# A minibinder against a bacterial bis(5'-adenosyl)-triphosphatase

Target sequence: MATVFERIIAGELPCAKVYEDDRVFAFMDAGQVNPGHVIVASKAPYETLMDADEATAAALMTAAWRIARAVEAAFAPAGMTVLQANRAAGWQTVPHLHLHVLPRHADDGVELVWPRKEPGLEKLRELAARIRL

Starting binder sequence: MEIEEIRNEEELEAFIEEVEELDDEELEELLDEELPDGNVEVDLVNSEGEPMKLFAFRQFSPRGRPALLLITWRPDDPEGSADYKIVEGKPR

Predicted complex (target, then binder):
Amino acid sequence: MATVFERIIAGELPCAKVYEDDRVFAFMDAGQVNPGHVIVASKAPYETLMDADEATAAALMTAAWRIARAVEAAFAPAGMTVLQANRAAGWQTVPHLHLHVLPRHADDGVELVWPRKEPGLEKLRELAARIRL
Amino acid sequence: MEIEEIRNEEELEAFIEEVEELDDEELEELLDEELPDGNVEVDLVNSEGEPMKLFAFRQFSPRGRPALLLITWRPDDPEGSADYKIVEGKPR
């Protein structure tokens, strides 16, 4: 399934490119929530972070780090959100592995809120024991 | 109207209005049927009769609702004429 990012990476759609290497293609988000918002996409058409090989996952974060520093220097935002979403329930809009480097300002209208629960340390240890690395 | 049958801006606008009247389940069904590979490319003309391209991509809105990304441009000026529109179905 070809995504809009695949077409942009292939040069079939225009974009404002920021960075490119063997694994990563980064370009300005067309919607610009705040000036300096960059998309950092895998060149390989992985859908989610869990699908990607280790080298691609590392390359994406390294590129996002370099870009976030450059965006901070250029735009002087009050804050920065770097996020990656997987699948619709995780708020992934394009089903193609990408990170957002999103400059933030007070009252910018971006809301990232979730209900917290407090299950207690015993339950937390139980949950942690299920995660096998 | 099916997206591959769109031939001009008037029909594109009518298709958008049709999509906007669907609920999320109806839109998901339309996307499954009409964009089985996740995207489609269509040749059409603008209101002045000039050639235009339409790429349509299925995706999700930031809140996880099904959505359709429509990209139009003129082949003779793709960077200057490109327009992006995200279309969702009826609110909640």

The site on this bacterial bis(5'-adenosyl)-triphosphatase comprised an N-terminal helix bearing Val4 and Arg7, the following loop with Leu13 and Pro14, and a later segment around Ala88 and Thr93. The 92-residue binder met it mainly with its strands.

From the binder's second strand, Phe55 and Phe57 both lay against target Arg7 and Leu13, while Phe60 made a backbone hydrogen bond with target Thr93. On the third strand, Leu69 covered target Val4, and Ile71 and Trp73 met target Leu13. Tyr84, on the fourth, hydrogen-bonded to the backbone of target Pro14.

All structures and binding effects described here were computed, not measured. In each round, a script made substitutions in the best binder so far, the baseline.

## The second strand and the target's N-terminus

Round 1 changed phenylalanine 55 to tyrosine, which was predicted to leave binding about level with the baseline. The phenylalanine had rested against target Arg7 and Leu13, but the variant could not be placed reliably, so the fate of the added hydroxyl was unclear. Phe55 stayed.

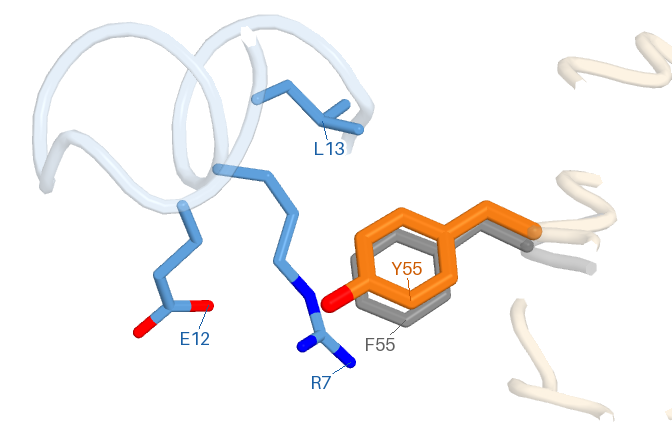
Phenylalanine 55 to tyrosine, with the old side chain in gray, the new one in orange, and target Arg7, Glu12 and Leu13 in blue. Throughout, dashed lines are the polar contacts of just the one model drawn; the text counts only contacts that most of the models share.

In round 2, the model indicated that aspartate 37 to phenylalanine left the interface about as strong as before. This binder loop residue had grazed target Met1 and Ala2, and the new ring only brushed Met1. The binder shifted, gaining some contacts and losing others with no net advantage, and the substitution was dropped.

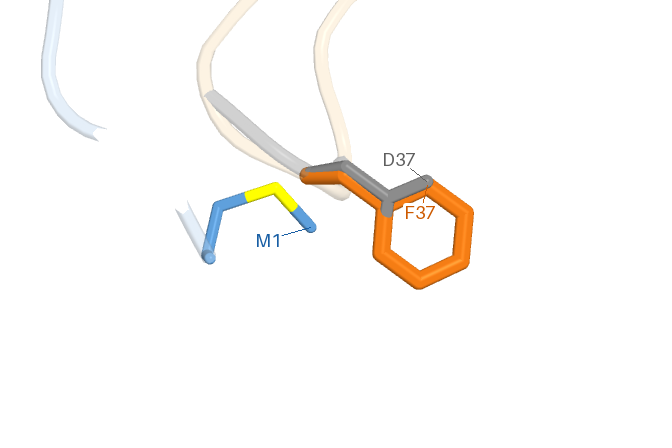
Aspartate 37 to phenylalanine beside target Met1, with the old binder laid onto the new pose.

Round 3 took phenylalanine 57 to tyrosine, and the predicted consequence for complex formation was a gain. The ring kept target Thr3 and Val4 but left Arg7 and Leu13. Elsewhere, binder Trp73 and Ala82 closed onto target Pro14, while Asn39 lost its hydrogen bond to the target's Ala2 backbone and Phe60 lost target Ala88. The benefit may have come from better seating around Pro14, since the hydroxyl had no evident partner. Tyr57 entered the baseline.

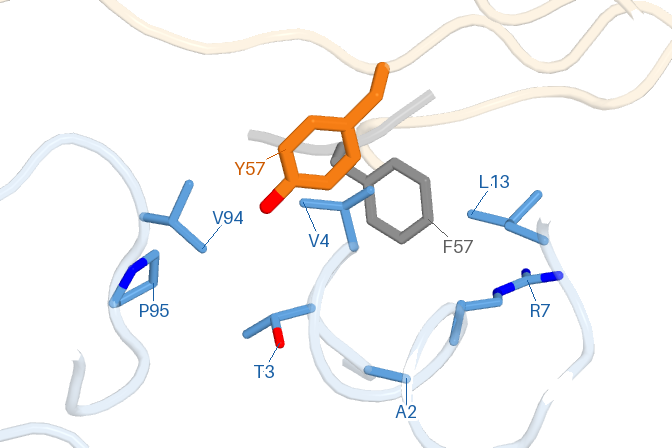
Phenylalanine 57 to tyrosine among target Ala2, Thr3, Val4, Arg7, Leu13, Val94 and Pro95.

## Aromatic side chains around Leu13 and Pro14

In round 4, tyrosine 84 to lysine was computed to be severely detrimental to binding. The tyrosine had hydrogen-bonded to the backbone of target Pro14 and leaned on Ala30. With lysine there was no dependable placement to inspect, though a flexible, charged chain would plausibly be a poor substitute for a ring on that nonpolar surface.

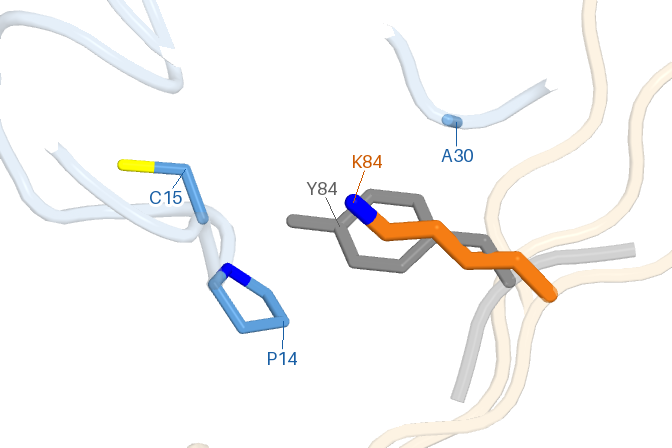
Tyrosine 84 to lysine near target Pro14, Cys15 and Ala30.

Round 5 evaluated tyrosine 84 to tryptophan, and the variant was expected to bind about as tightly as the baseline. The indole gave up the hydrogen bond to target Pro14, kept Ala30 and reached Ile8. Extra nonpolar contact may have paid for the missing bond. Tyr84 was retained.

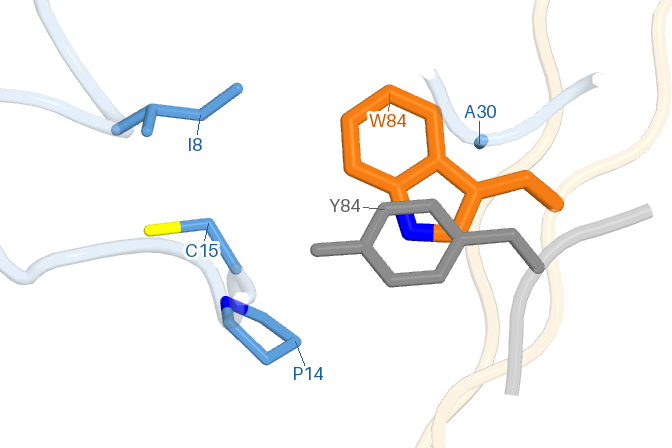
Tyrosine 84 to tryptophan with target Ile8, Pro14, Cys15 and Ala30.

With phenylalanine 55 to methionine in round 6, predicted engagement of the target waned. In this baseline the ring spanned target Val4, Arg7 and Leu13. Methionine is also hydrophobic but lacks a rigid, flat face. Its position was too uncertain to show whether that was the cause, and it was not kept.

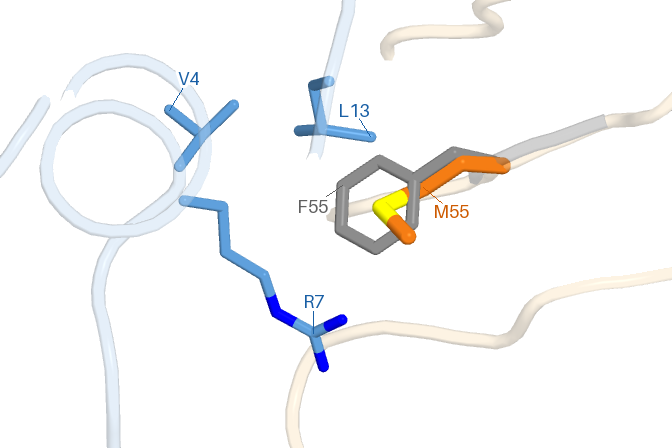
Phenylalanine 55 to methionine by target Val4, Arg7 and Leu13, with the variant laid onto the earlier design's pose.

## The Thr93 and Pro14 loops

Round 7 changed glutamine 59 to methionine, which was predicted to make a better binder than the baseline. From the second strand, the glutamine had only skimmed target Thr93, whereas methionine settled against it. A nonpolar chain of similar reach probably suited the threonine's methyl group better than an amide did. Binder Asn39 lost its hydrogen bond to target Arg7, but Met59 was carried forward with Tyr57.

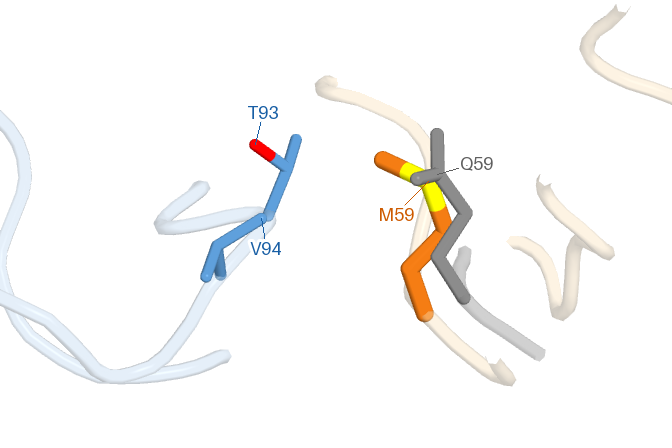
Glutamine 59 to methionine next to target Thr93 and Val94.

In round 8, the model had alanine 82 to phenylalanine weakening the interface. Both side chains contacted target Pro14 from this binder loop, so the added bulk found no new partner. The contacts did not otherwise explain the decline, and the baseline stood.

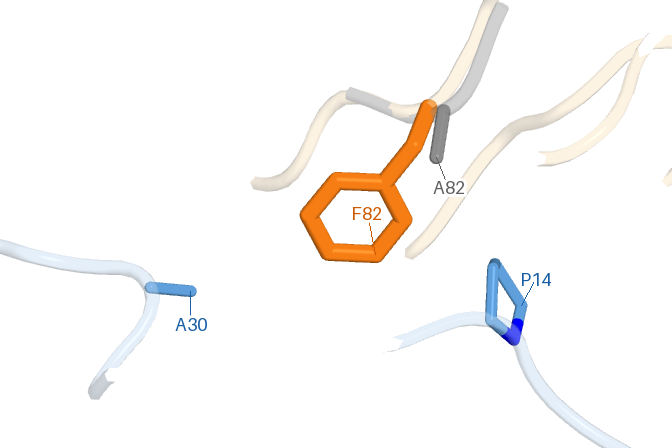
Alanine 82 to phenylalanine with target Pro14 and Ala30.

Round 9 took tryptophan 73 to isoleucine, for a computed loss in complex formation. The indole had bridged target Leu13 and Pro14, but isoleucine reached only Pro14. Binder Phe55 also lost target Val4 and Ile71 lost Pro14, although Tyr57 gained a hydrogen bond to target Arg7. The broad ring seemed to support its neighbours' contacts as well as its own, and it stayed.

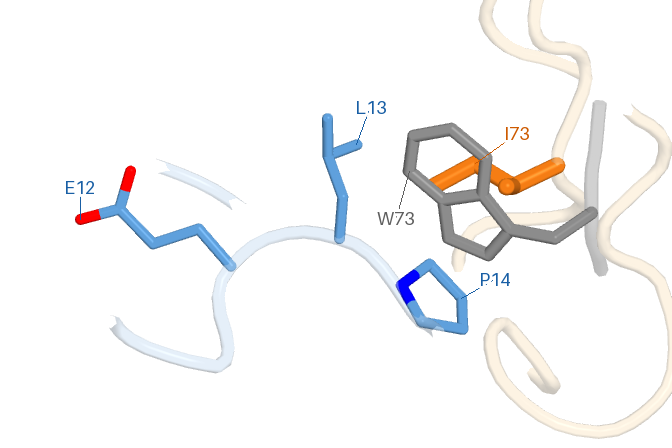
Tryptophan 73 to isoleucine beside target Glu12, Leu13 and Pro14.

In round 10, methionine 59 to leucine was predicted to be detrimental. Close contact with target Thr93 gave way to glancing contact with Thr93 and Val94. Taken with the original glutamine, this suggested that the position needed both nonpolar character and the reach of an unbranched chain. Met59 remained.

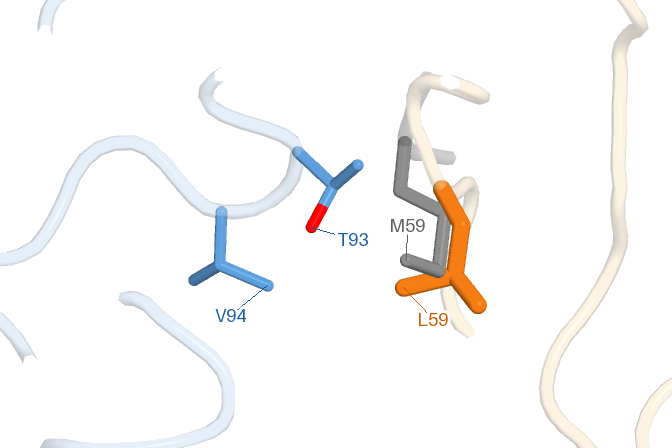
Methionine 59 to leucine near target Thr93 and Val94.

## The Val4, Arg7 and Leu13 patch and its surroundings

Round 11 evaluated phenylalanine 55 to leucine, giving a binder modelled as much looser than the baseline. Leucine held target Leu13 but no longer reached Val4 or Arg7, and binder Ile71 and Trp73 both came away from target Pro14. A new hydrogen bond from Tyr57 to the target's Ala2 backbone did not compensate. The damage appeared to spread from the second strand to the third.

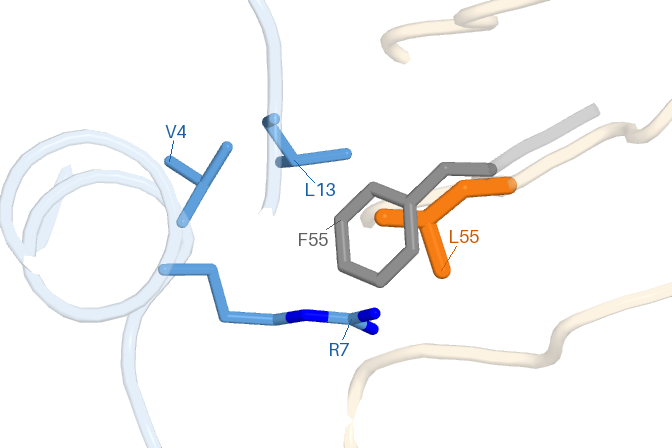
Phenylalanine 55 to leucine with target Val4, Arg7 and Leu13.

Round 12 combined phenylalanine 55 to methionine with phenylalanine 60 to tyrosine, and predicted engagement fell sharply. Tyr60 made a backbone hydrogen bond with target Thr93, which Phe60 only brushed in this baseline. Met55, however, merely grazed target Arg7, binder Glu41 lost its salt bridge to that arginine, and Ile71 and Trp73 lost target Pro14. The methionine had already been unfavorable on an earlier baseline, but the tyrosine's share could not be separated. Neither was kept.

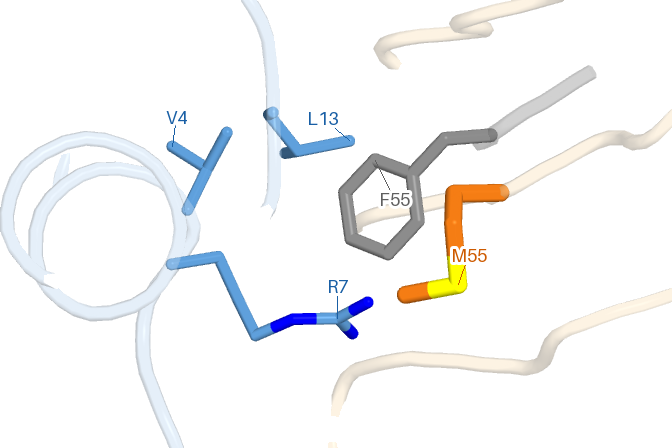
Phenylalanine 55 to methionine beside target Val4, Arg7 and Leu13.

Round 13 paired proline 62 to phenylalanine with tryptophan 73 to glutamate, and was predicted to leave a far poorer binder. Pro62, in a binder loop, had rested on target Thr93, and Trp73 on Leu13 and Pro14. Neither replacement could be located with confidence. A carboxylate would be an awkward partner for leucine and proline, but either substitution could have contributed, and both were discarded.

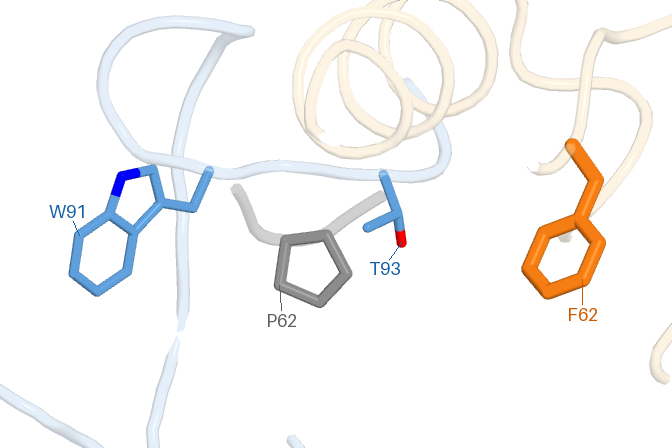
Proline 62 to phenylalanine near target Trp91 and Thr93, with the variant laid onto the earlier design's pose.

In round 14, phenylalanine 55 to tryptophan weakened the modelled interface. The indole preserved the contacts with target Val4, Arg7 and Leu13, yet binder Ile71 lost target Pro14. The larger ring may have covered its own patch at the expense of the neighbouring strand's fit. The baseline kept Phe55.

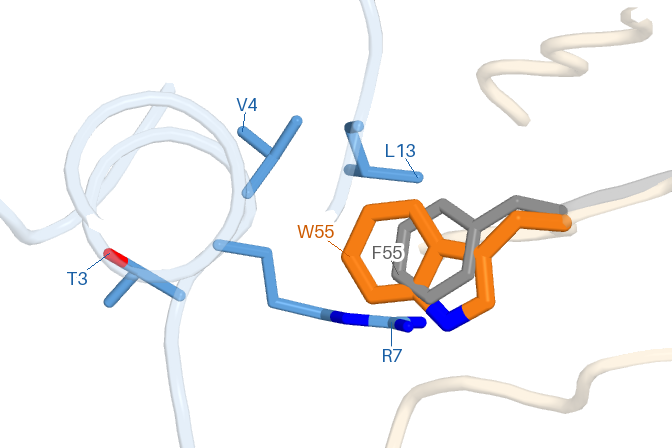
Phenylalanine 55 to tryptophan among target Thr3, Val4, Arg7 and Leu13.

Round 15 brought together phenylalanine 55 to leucine and tyrosine 84 to asparagine, and the predicted consequence was a large loss. This removed the ring over target Val4, Arg7 and Leu13 along with the ring beside Pro14 and Ala30, and no trustworthy arrangement emerged. Leucine alone had been very costly, so the rejected pair said little about asparagine.

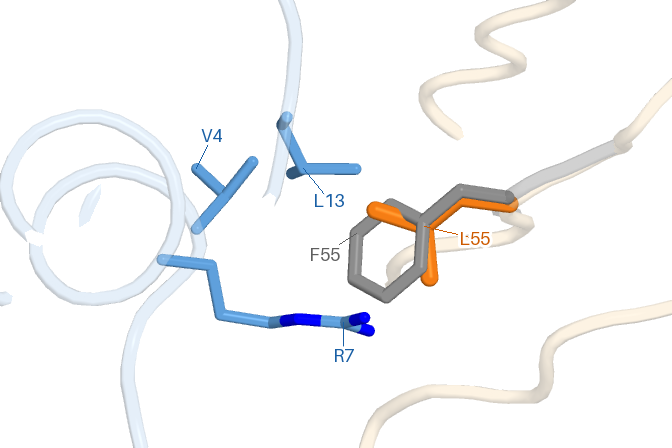
Phenylalanine 55 to leucine near target Val4, Arg7 and Leu13.

In round 16, aspartate 37 to serine was computed to be about neutral for binding. Both side chains made only marginal contact with target Met1. Acidic, aromatic and small polar residues had now fared alike here, as would be expected at the rim of an interface. Asp37 was left in place.

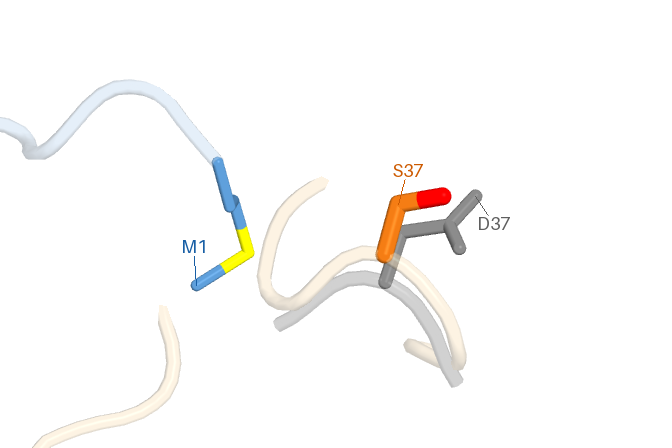
Aspartate 37 to serine beside target Met1.

Round 17 evaluated phenylalanine 55 to serine, and the variant was expected to bind more loosely than the baseline. Serine left target Val4 and Leu13 and scarcely reached Arg7. Binder Tyr57 let go of target Thr3 to meet Leu13 and hydrogen-bond to Arg7, while Tyr84 gained target Ile8 and Ile71 lost Pro14. Tyr57 may have partly filled the vacancy, making serine less costly than leucine, but the substitution was not adopted.

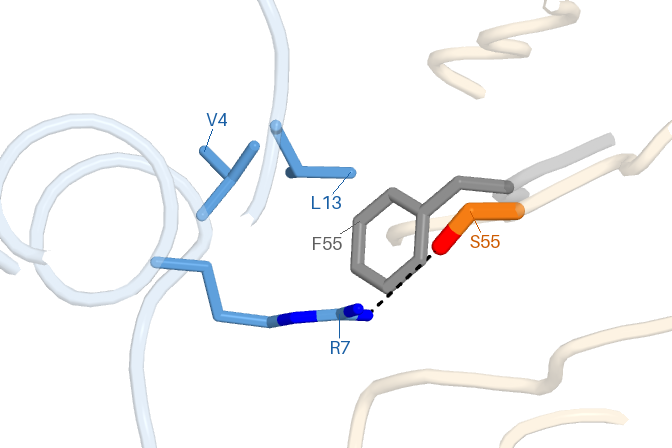
Phenylalanine 55 to serine with target Val4, Arg7 and Leu13.

With phenylalanine 55 to asparagine in round 18, computed engagement dropped steeply. Asparagine retained only target Leu13, binder Tyr57 lost target Thr3, and Ile71 and Trp73 both lost target Pro14. The resemblance to the similarly shaped leucine suggested that lost coverage mattered more than polarity. The baseline was unchanged.

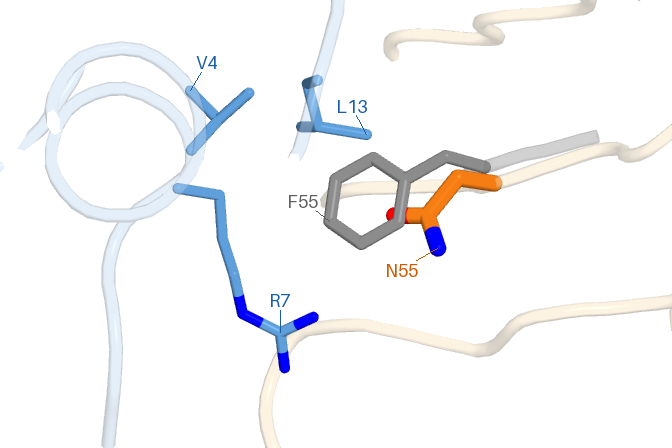
Phenylalanine 55 to asparagine by target Val4, Arg7 and Leu13.

## The binder's loops

Round 19 combined proline 62 to valine with alanine 82 to phenylalanine, and was predicted to make a far better binder than the baseline. Where proline had sat against target Thr93, valine lightly contacted Trp91, Thr93 and His100. Phe82 kept target Pro14 and added Cys15, and binder Phe60 regained target Ala88.

Phe82 alone had been unfavorable on this same baseline, so the valine made a difference, although it was never tried by itself. Releasing proline's backbone constraint may have let the binder settle so that the new ring fitted. Both substitutions were kept.

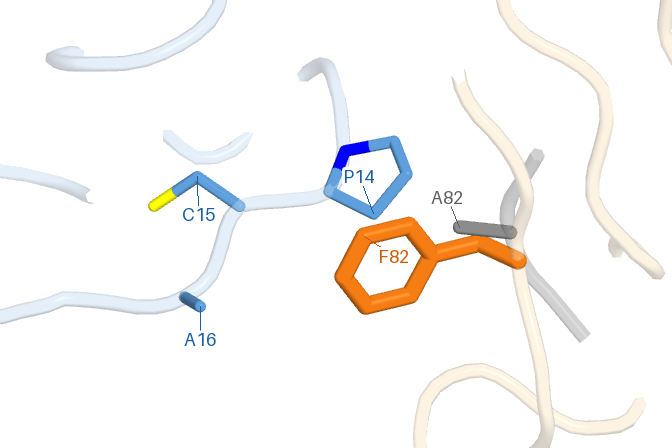
Alanine 82 to phenylalanine with target Pro14, Cys15 and Ala16.

## The interface as a whole

The best design came from round 19 and carried Tyr57, Met59, Val62 and Phe82. It was predicted to bind far better than the starting design, and its interface was modelled with confidence.

Final binder sequence: MEIEEIRNEEELEAFIEEVEELDDEELEELLDEELPDGNVEVDLVNSEGEPMKLFAYRMFSVRGRPALLLITWRPDDPEGSFDYKIVEGKPR

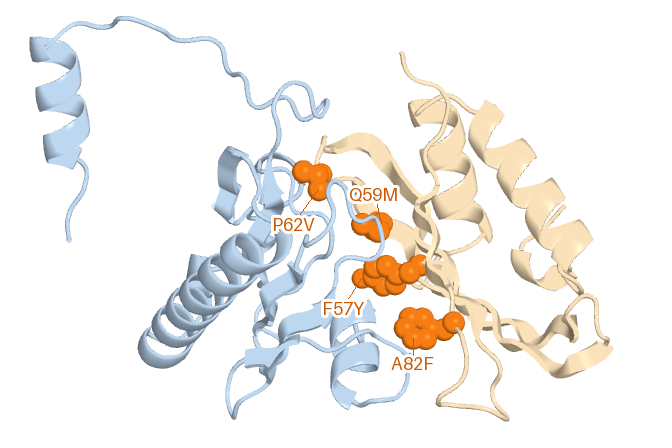
The whole final complex, with the target in pale blue, the binder in pale orange and the side chains that differ from the start as orange spheres.

The predictions favored a largely aromatic binder face across the target's N-terminal helix and the following loop. Position 55 was best served by phenylalanine, spanning target Val4, Arg7 and Leu13. Only tyrosine kept pace, and its placement was uncertain. Tryptophan was preferred at 73, over target Leu13 and Pro14, and tyrosine at 57, against Thr3, Val4 and Val94. Position 84 favored an aromatic ring near target Ala30, with tyrosine and tryptophan about equal. Binder Leu69 on target Val4, Ile71 on Pro14 and the Glu41 salt bridge to Arg7 completed this face, though none was varied.

At the target's Thr93 loop, the predictions favored a long, unbranched nonpolar side chain at binder position 59, beside the backbone hydrogen bond from Phe60. Valine at 62 and phenylalanine at 82 were favored together, while position 37 made little difference.

The changes to avoid, by these predictions, were nonaromatic residues or tryptophan at 55, loss of the ring at 73, lysine at 84, leucine at 59, and phenylalanine at 82 while proline remained at 62. Several poorer variants gained a hydrogen bond while losing nonpolar contact with target Pro14, so keeping that loop covered appeared to be worth more than adding an isolated polar contact.